# Antibody Fv mutants against tubulin-specific chaperone A

Target, tubulin-specific chaperone A from Arthropoda: MADPRVRQIFIKSGVVKRYAKEKISYEKEAEKEKQRLEKFRRENRDEHDIKKQEEVIQENLMMIPDCQRKLRAAYDELNDMLKNEKDLEEKDEYIKAKDVLKEAEPELA

Starting Fv, numbered sequentially along each chain: VH: EVKLEESGGGLVQPGGSMKLSCVASGFEFRGKWANWVRQSPEKGLEWVAEIRPARSHIVTYYAESVKGRFTISSDKSKRSVYLQMNNLRAEDTGIYFCSLNKKYSDYWGQGTLVTVSS VL: QAVVTQESALTTSPGETVTLTCRSSTGKVSASMGGNWVQEKPDHLFTGLIGGTGKRAPGVPARFSGSLIGDKAALTITGAQTDDEAIYFCALMIGTLWVFGGGTKLTVL

Every complex here is a computed model, and every binding outcome is a prediction rather than a measurement.

## 1. VL M93E

VL Met93, in CDR-L3, rests against target Arg18 and Tyr19. The mutant is predicted to bind much more weakly and is dropped. Its placement is too uncertain to read contacts from, but a charged carboxylate may be a poor substitute for methionine's nonpolar surface.

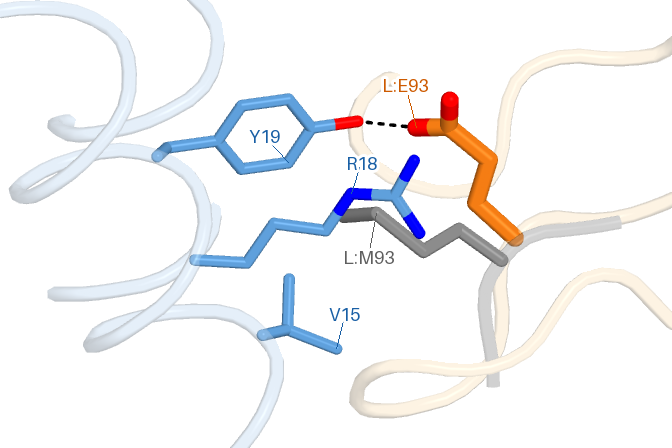
VL M93E near target Val15, Arg18 and Tyr19, with the old side chain gray, the new one orange and target residues blue. Only one of the repeated predictions is pictured each time, with dashes for its possible hydrogen bonds; the text goes by what most predictions agree on, which may be fewer bonds.

## 2. VH K103S + VL G34Q

Neither VH Lys103 (CDR-H3) nor VL Gly34 (CDR-L1) touches the target consistently. Predicted binding is tighter, making this the best design so far. Ser103 has no stable contact either, while Gln34 hydrogen-bonds to target Tyr19 and lies against Lys70. Glutamine's reach and polar tip plausibly help, though the two mutations' effects cannot be separated.

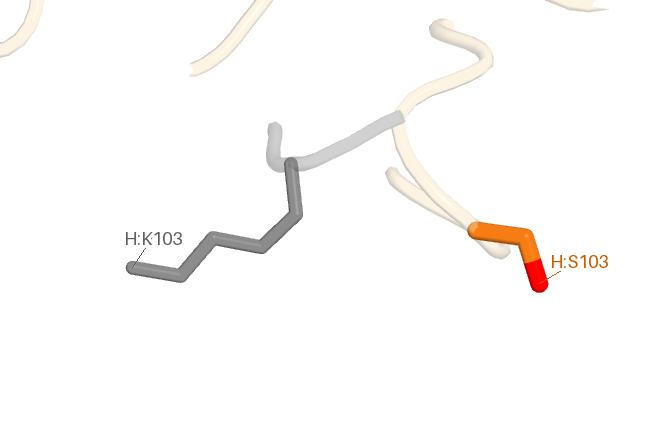
VH K103S, with the old binder laid onto the new pose and no target residue close enough to draw.

## 3. VL T96D

VL Thr96, in CDR-L3, touches target Gly14 and hydrogen-bonds to Arg18 through its backbone. The mutant is predicted to bind about as tightly, so threonine stays. Aspartate keeps both contacts and leans on Arg18 without forming a salt bridge, while VH Tyr104 loses its hydrogen bond to target Asp66. The backbone bond may matter more here than the side chain.

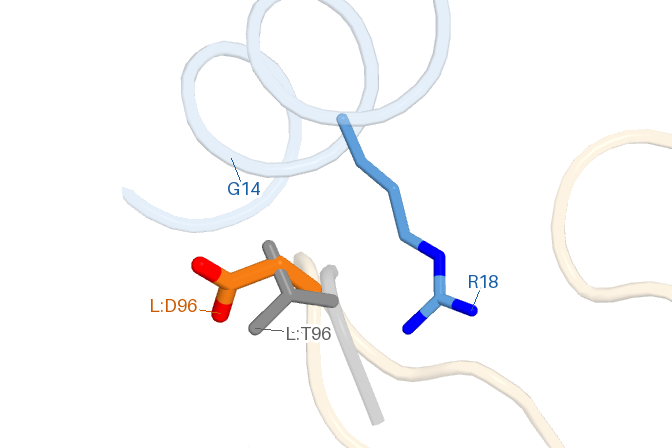
VL T96D with target Gly14 and Arg18.

## 4. VH N101R

VH Asn101, in CDR-H3, has no lasting contact with the target. With arginine, the Fv is predicted to bind more tightly and becomes the best design so far. Arg101 sits near target Arg18, a normally unfavorable pairing of like charges. VH His57 gains a hydrogen bond to target Ser25, so the benefit may be indirect; the local contacts do not explain it.

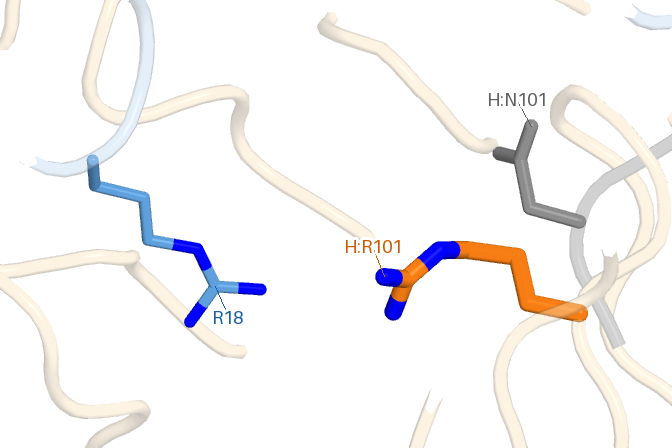
VH N101R with target Arg18.

## 5. VH Y104I + VL G95T

VH Tyr104 (CDR-H3) lies against target Met63 and hydrogen-bonds to Asp66, while VL Gly95 (CDR-L3) grazes Ile11, Gly14 and Val15. The pair is predicted to bind far more weakly and is discarded. Ile104 loses both tyrosine contacts, Thr95 meets target Ile11, and VH Arg52 loses its hydrogen bond to target Asn60. Removing the ring and hydroxyl, crowding position 95, or both could be responsible.

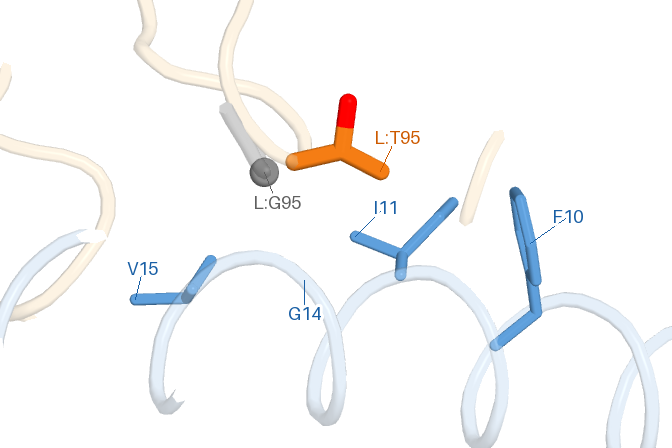
VL G95T with target Phe10, Ile11, Gly14 and Val15.

## 6. VH K102R + VL L97G

VH Lys102 (CDR-H3) lies against target Glu59 and forms a salt bridge with it; VL Leu97 (CDR-L3) has no regular contact. Tighter binding is predicted, and both mutations join the best design so far. Arg102 preserves the bridge, and Gly97 only brushes target Arg18. VL Ser32 gains contacts with target Ala73, Ala74 and Glu77, although a few packing contacts disappear elsewhere. Either mutation might let the loops settle more favorably.

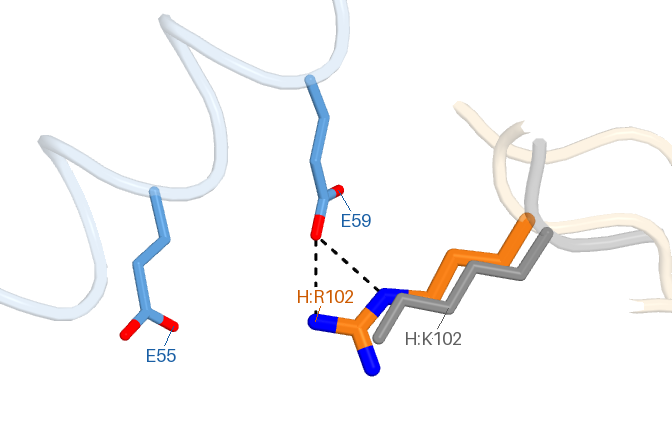
VH K102R with target Glu55 and Glu59.

## 7. VH K32F + VL M93E

VH Lys32, in CDR-H1, forms another salt bridge with target Glu59, and VL Met93 still rests on Arg18 and Tyr19. This mutant is predicted to bind much more weakly and is set aside. The model yields no reliable arrangement. Phenylalanine cannot form the bridge, but M93E alone was damaging in mutant 1, so the cost of K32F is unknown.

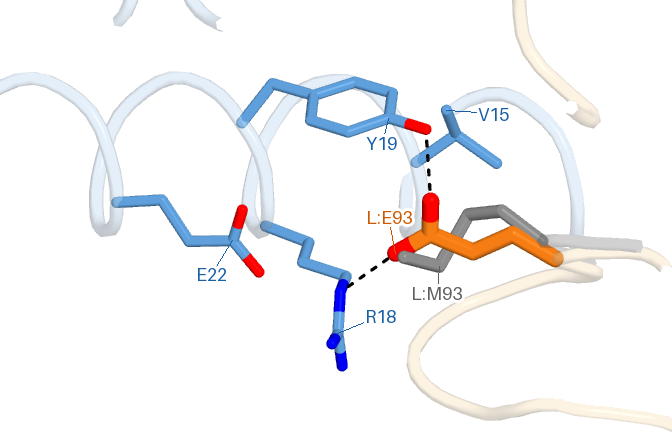
VL M93E with target Val15, Arg18, Tyr19 and Glu22.

## 8. VL G95P

VL Gly95 lightly touches target Ile11, Gly14 and Val15. Predicted binding is far weaker with proline, so glycine remains. Pro95 presses against all three, while VH Arg55 and Ser56 lose contact with target Lys32, and VH His57 loses a hydrogen bond to Ser25. Added bulk or restricted backbone angles may disturb the fit across both chains.

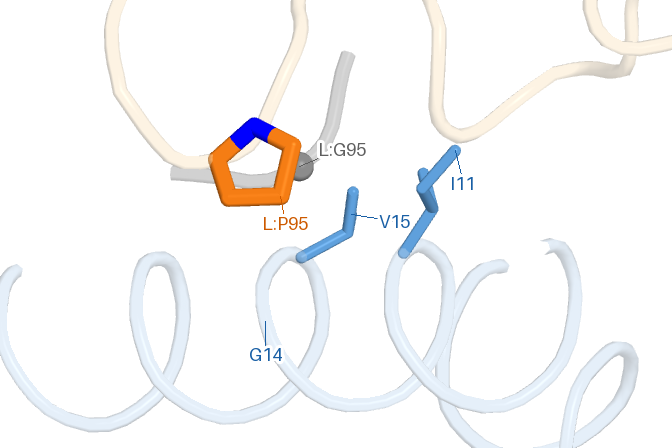
VL G95P with target Ile11, Gly14 and Val15.

## 9. VH R30S

In the best design so far, VH Arg30 (CDR-H1) only skims target Glu29 and Glu33. Predicted binding is essentially unchanged, and the mutation is not kept. Ser30 just brushes Glu29. The arginine's salt bridges in the starting design have already faded, which probably explains the tolerance.

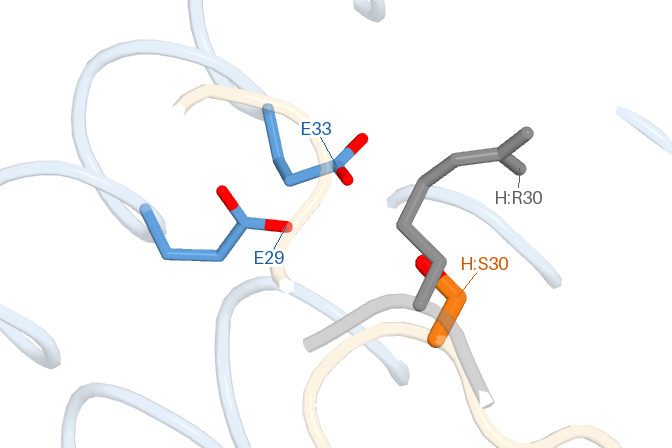
VH R30S with target Glu29 and Glu33.

## 10. VH R52L + VL G95P

VH Arg52, in CDR-H2, hydrogen-bonds to target Ser25 and Asn60 and lies against Tyr26; VL Gly95 grazes Ile11, Gly14 and Val15. The combination is predicted to bind much more weakly and is rejected. Leu52 retains only the Tyr26 contact, Pro95 meets Ile11 and Gly14, and VL Thr96 loses its backbone bond to target Arg18. Losing arginine's hydrogen bonds looks costly, but G95P alone already causes a large predicted drop.

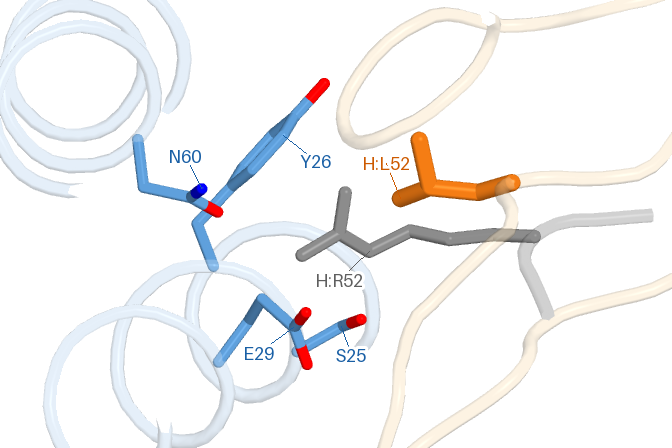
VH R52L with target Ser25, Tyr26, Glu29 and Asn60.

## 11. VH W33V

VH Trp33, in CDR-H1, lies against target Glu22 and hydrogen-bonds to Tyr26. The valine mutant is predicted to bind far more weakly, so tryptophan stays. Val33 scarcely reaches Tyr26, and neighboring CDR-H2 loses contacts with target Glu29, Arg36 and Asn60. The indole probably provides both a hydrogen-bond donor and bulk that supports that loop.

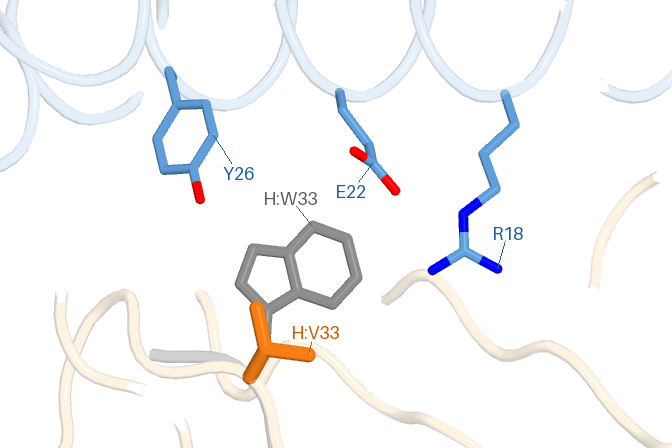
VH W33V with target Arg18, Glu22 and Tyr26.

## 12. VL Q34V

VL Gln34 hydrogen-bonds to target Tyr19 and touches Lys70. Weaker binding is predicted, and glutamine is retained. Valine keeps the Lys70 contact but cannot make the hydrogen bond, and VH Tyr104 loses its bond to target Asp66. This suggests that glutamine's amide contributes beyond simply filling space.

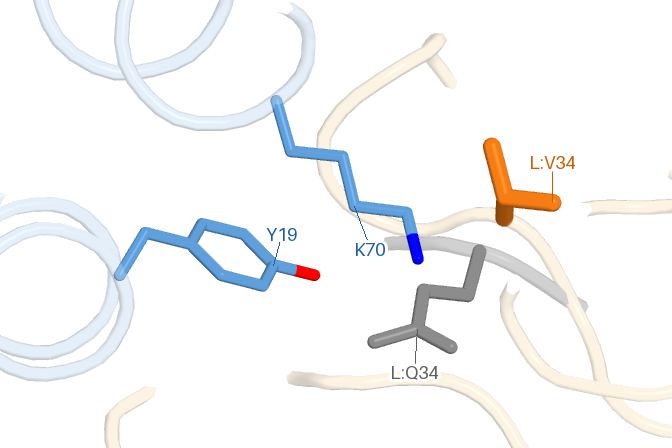
VL Q34V with target Tyr19 and Lys70.

## 13. VH A54H + VH R55L

In CDR-H2, VH Ala54 rests on target Glu29. VH Arg55 bonds to Glu29 through its backbone, forms a salt bridge with Glu33, and lies against Lys32 and the like-charged Arg36. The mutant is predicted to bind much more weakly and is abandoned. His54 only grazes Ser25 and Glu29, while Leu55 touches Glu29 and Lys32 without either polar link. VH Ser56 also loses its hydrogen bonds to target Glu29. The loop's polar network seems important, though neither mutation is isolated.

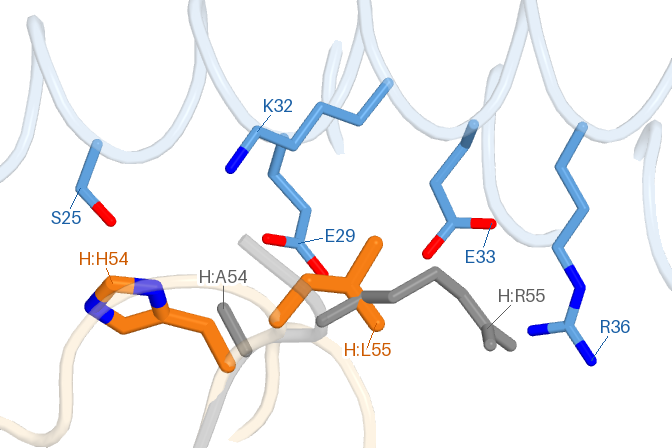
VH A54H + VH R55L with target Ser25, Glu29, Lys32, Glu33 and Arg36.

## 14. VH S103D + VL Q34K

VH Ser103 brushes target Glu59, Met62 and Met63; VL Gln34 bonds to Tyr19 and touches Lys70. Predicted binding is much weaker, so neither mutation is adopted. Asp103 has no consistent contact. Lys34 touches Tyr19 and Lys70 and gains a salt bridge with target Glu22, but loses the Tyr19 hydrogen bond. That loss, or aspartate's charge near Glu59, could outweigh the new bridge.

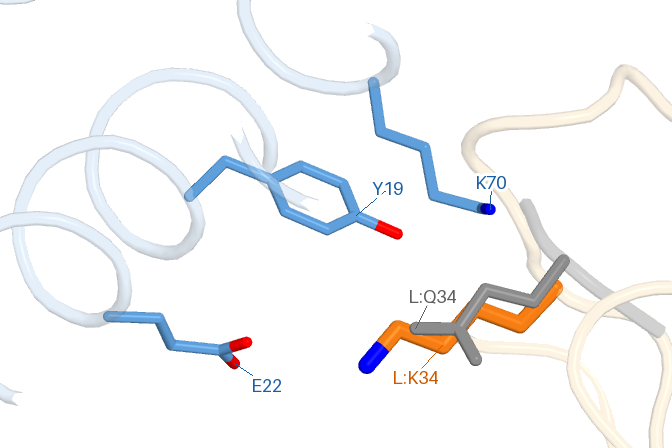
VL Q34K with target Tyr19, Glu22 and Lys70.

## 15. VL M93E

VL Met93 still contacts target Arg18 and Tyr19, now in the background of mutant 6. The Fv is again predicted to bind far more weakly, and methionine stays. This time the contacts are readable: Glu93 forms a salt bridge with Arg18 and a hydrogen bond with Tyr19, but sits near target Glu22. Repulsion and the cost of shielding a charge from water may exceed those gains, consistent with both earlier M93E mutants.

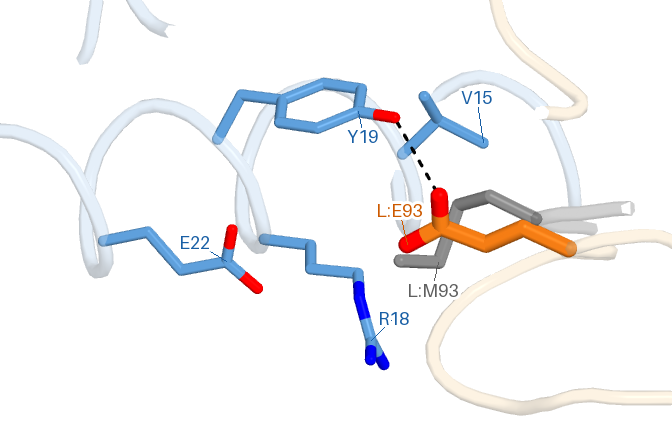
VL M93E with target Val15, Arg18, Tyr19 and Glu22.

## 16. VL S30Y + VL G95R

VL Ser30, in CDR-L1, hydrogen-bonds to target Glu77, and VL Gly95 skims Ile11, Gly14 and Val15. Much weaker binding is predicted, and both mutations are dropped. The Fv shifts on the target: Tyr30 finds no stable partner, and Arg95 instead grazes target Arg69 and Ala73. Either large side chain might prevent the original fit.

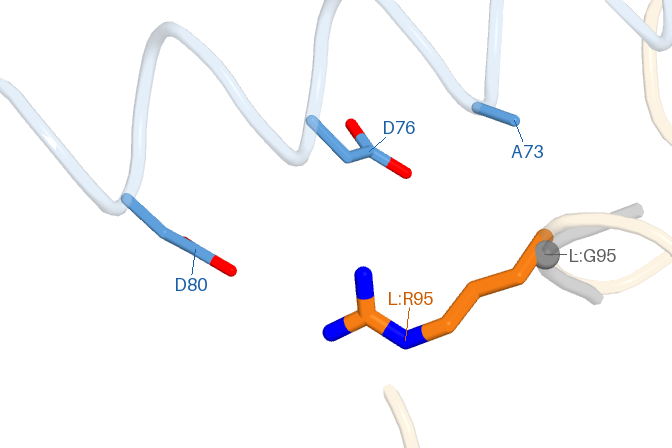
VL G95R with target Ala73, Asp76 and Asp80, the old binder laid onto the new pose.

## 17. VH G31R + VH S103T

VH Gly31 (CDR-H1) just reaches target Glu29, and VH Ser103 brushes Glu59, Met62 and Met63. The mutant is predicted to bind more weakly and is not carried forward. Arg31 meets target Glu29, Glu33 and Val56, forming a salt bridge with Glu33, and Thr103 rests on Met63. VH Arg102 loses its packing against target Glu59, but the contacts do not clearly explain the decline.

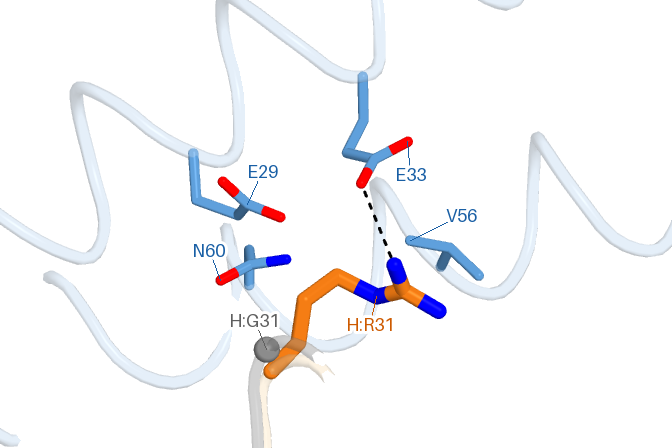
VH G31R with target Glu29, Glu33, Val56 and Asn60.

## The best design and what the target wants

Mutant 6 is the best overall, combining VH N101R + K102R + K103S with VL G34Q + L97G. It is predicted to bind much more tightly than the starting Fv, with a confidently modeled interface.

Final Fv: VH: EVKLEESGGGLVQPGGSMKLSCVASGFEFRGKWANWVRQSPEKGLEWVAEIRPARSHIVTYYAESVKGRFTISSDKSKRSVYLQMNNLRAEDTGIYFCSLRRSYSDYWGQGTLVTVSS VL: QAVVTQESALTTSPGETVTLTCRSSTGKVSASMQGNWVQEKPDHLFTGLIGGTGKRAPGVPARFSGSLIGDKAALTITGAQTDDEAIYFCALMIGTGWVFGGGTKLTVL

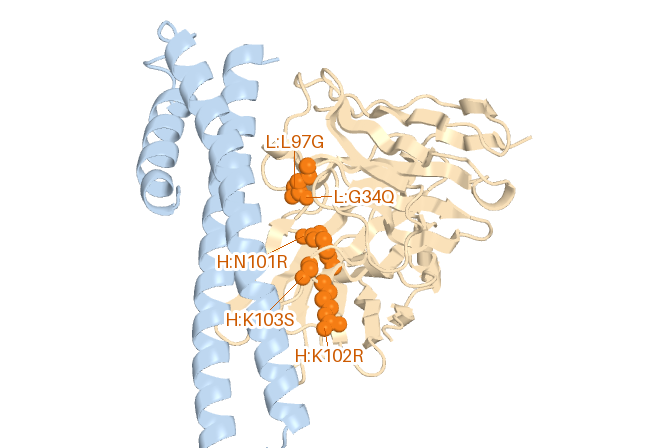
The whole final complex, with the target pale blue, the binder pale orange and side chains that differ from the start as orange spheres.

Single mutations give the clearest guidance. The predictions favor a large aromatic donor, tryptophan, at VH 33 against target Glu22 and Tyr26. In VL they favor nonpolar methionine at 93 against target Arg18 and Tyr19, glutamine's amide at 34 for Tyr19, and glycine at 95 beside Ile11, Gly14 and Val15. Arginine is also favored at VH 101, for unclear reasons.

Paired mutations and modeled contacts suggest, less firmly, keeping positive charges at VH 32 and 102 for target Glu59, and at VH 55 for Glu33. They also support hydrogen bonding from VH Arg52 to target Ser25 and Asn60, VH Ser56 to Glu29, VH Tyr104 to Asp66, and VL Ser30 and Ser32 to Glu77. VH 30 tolerates serine and VL 96 tolerates aspartate.

The predictions disfavor glutamate at VL 93, valine at VH 33 or VL 34, and proline, probably along with other bulkier residues, at VL 95. They also argue against trading an established fit for an extra salt bridge, since mutants 14, 15 and 17 each gain one and are predicted to bind more weakly.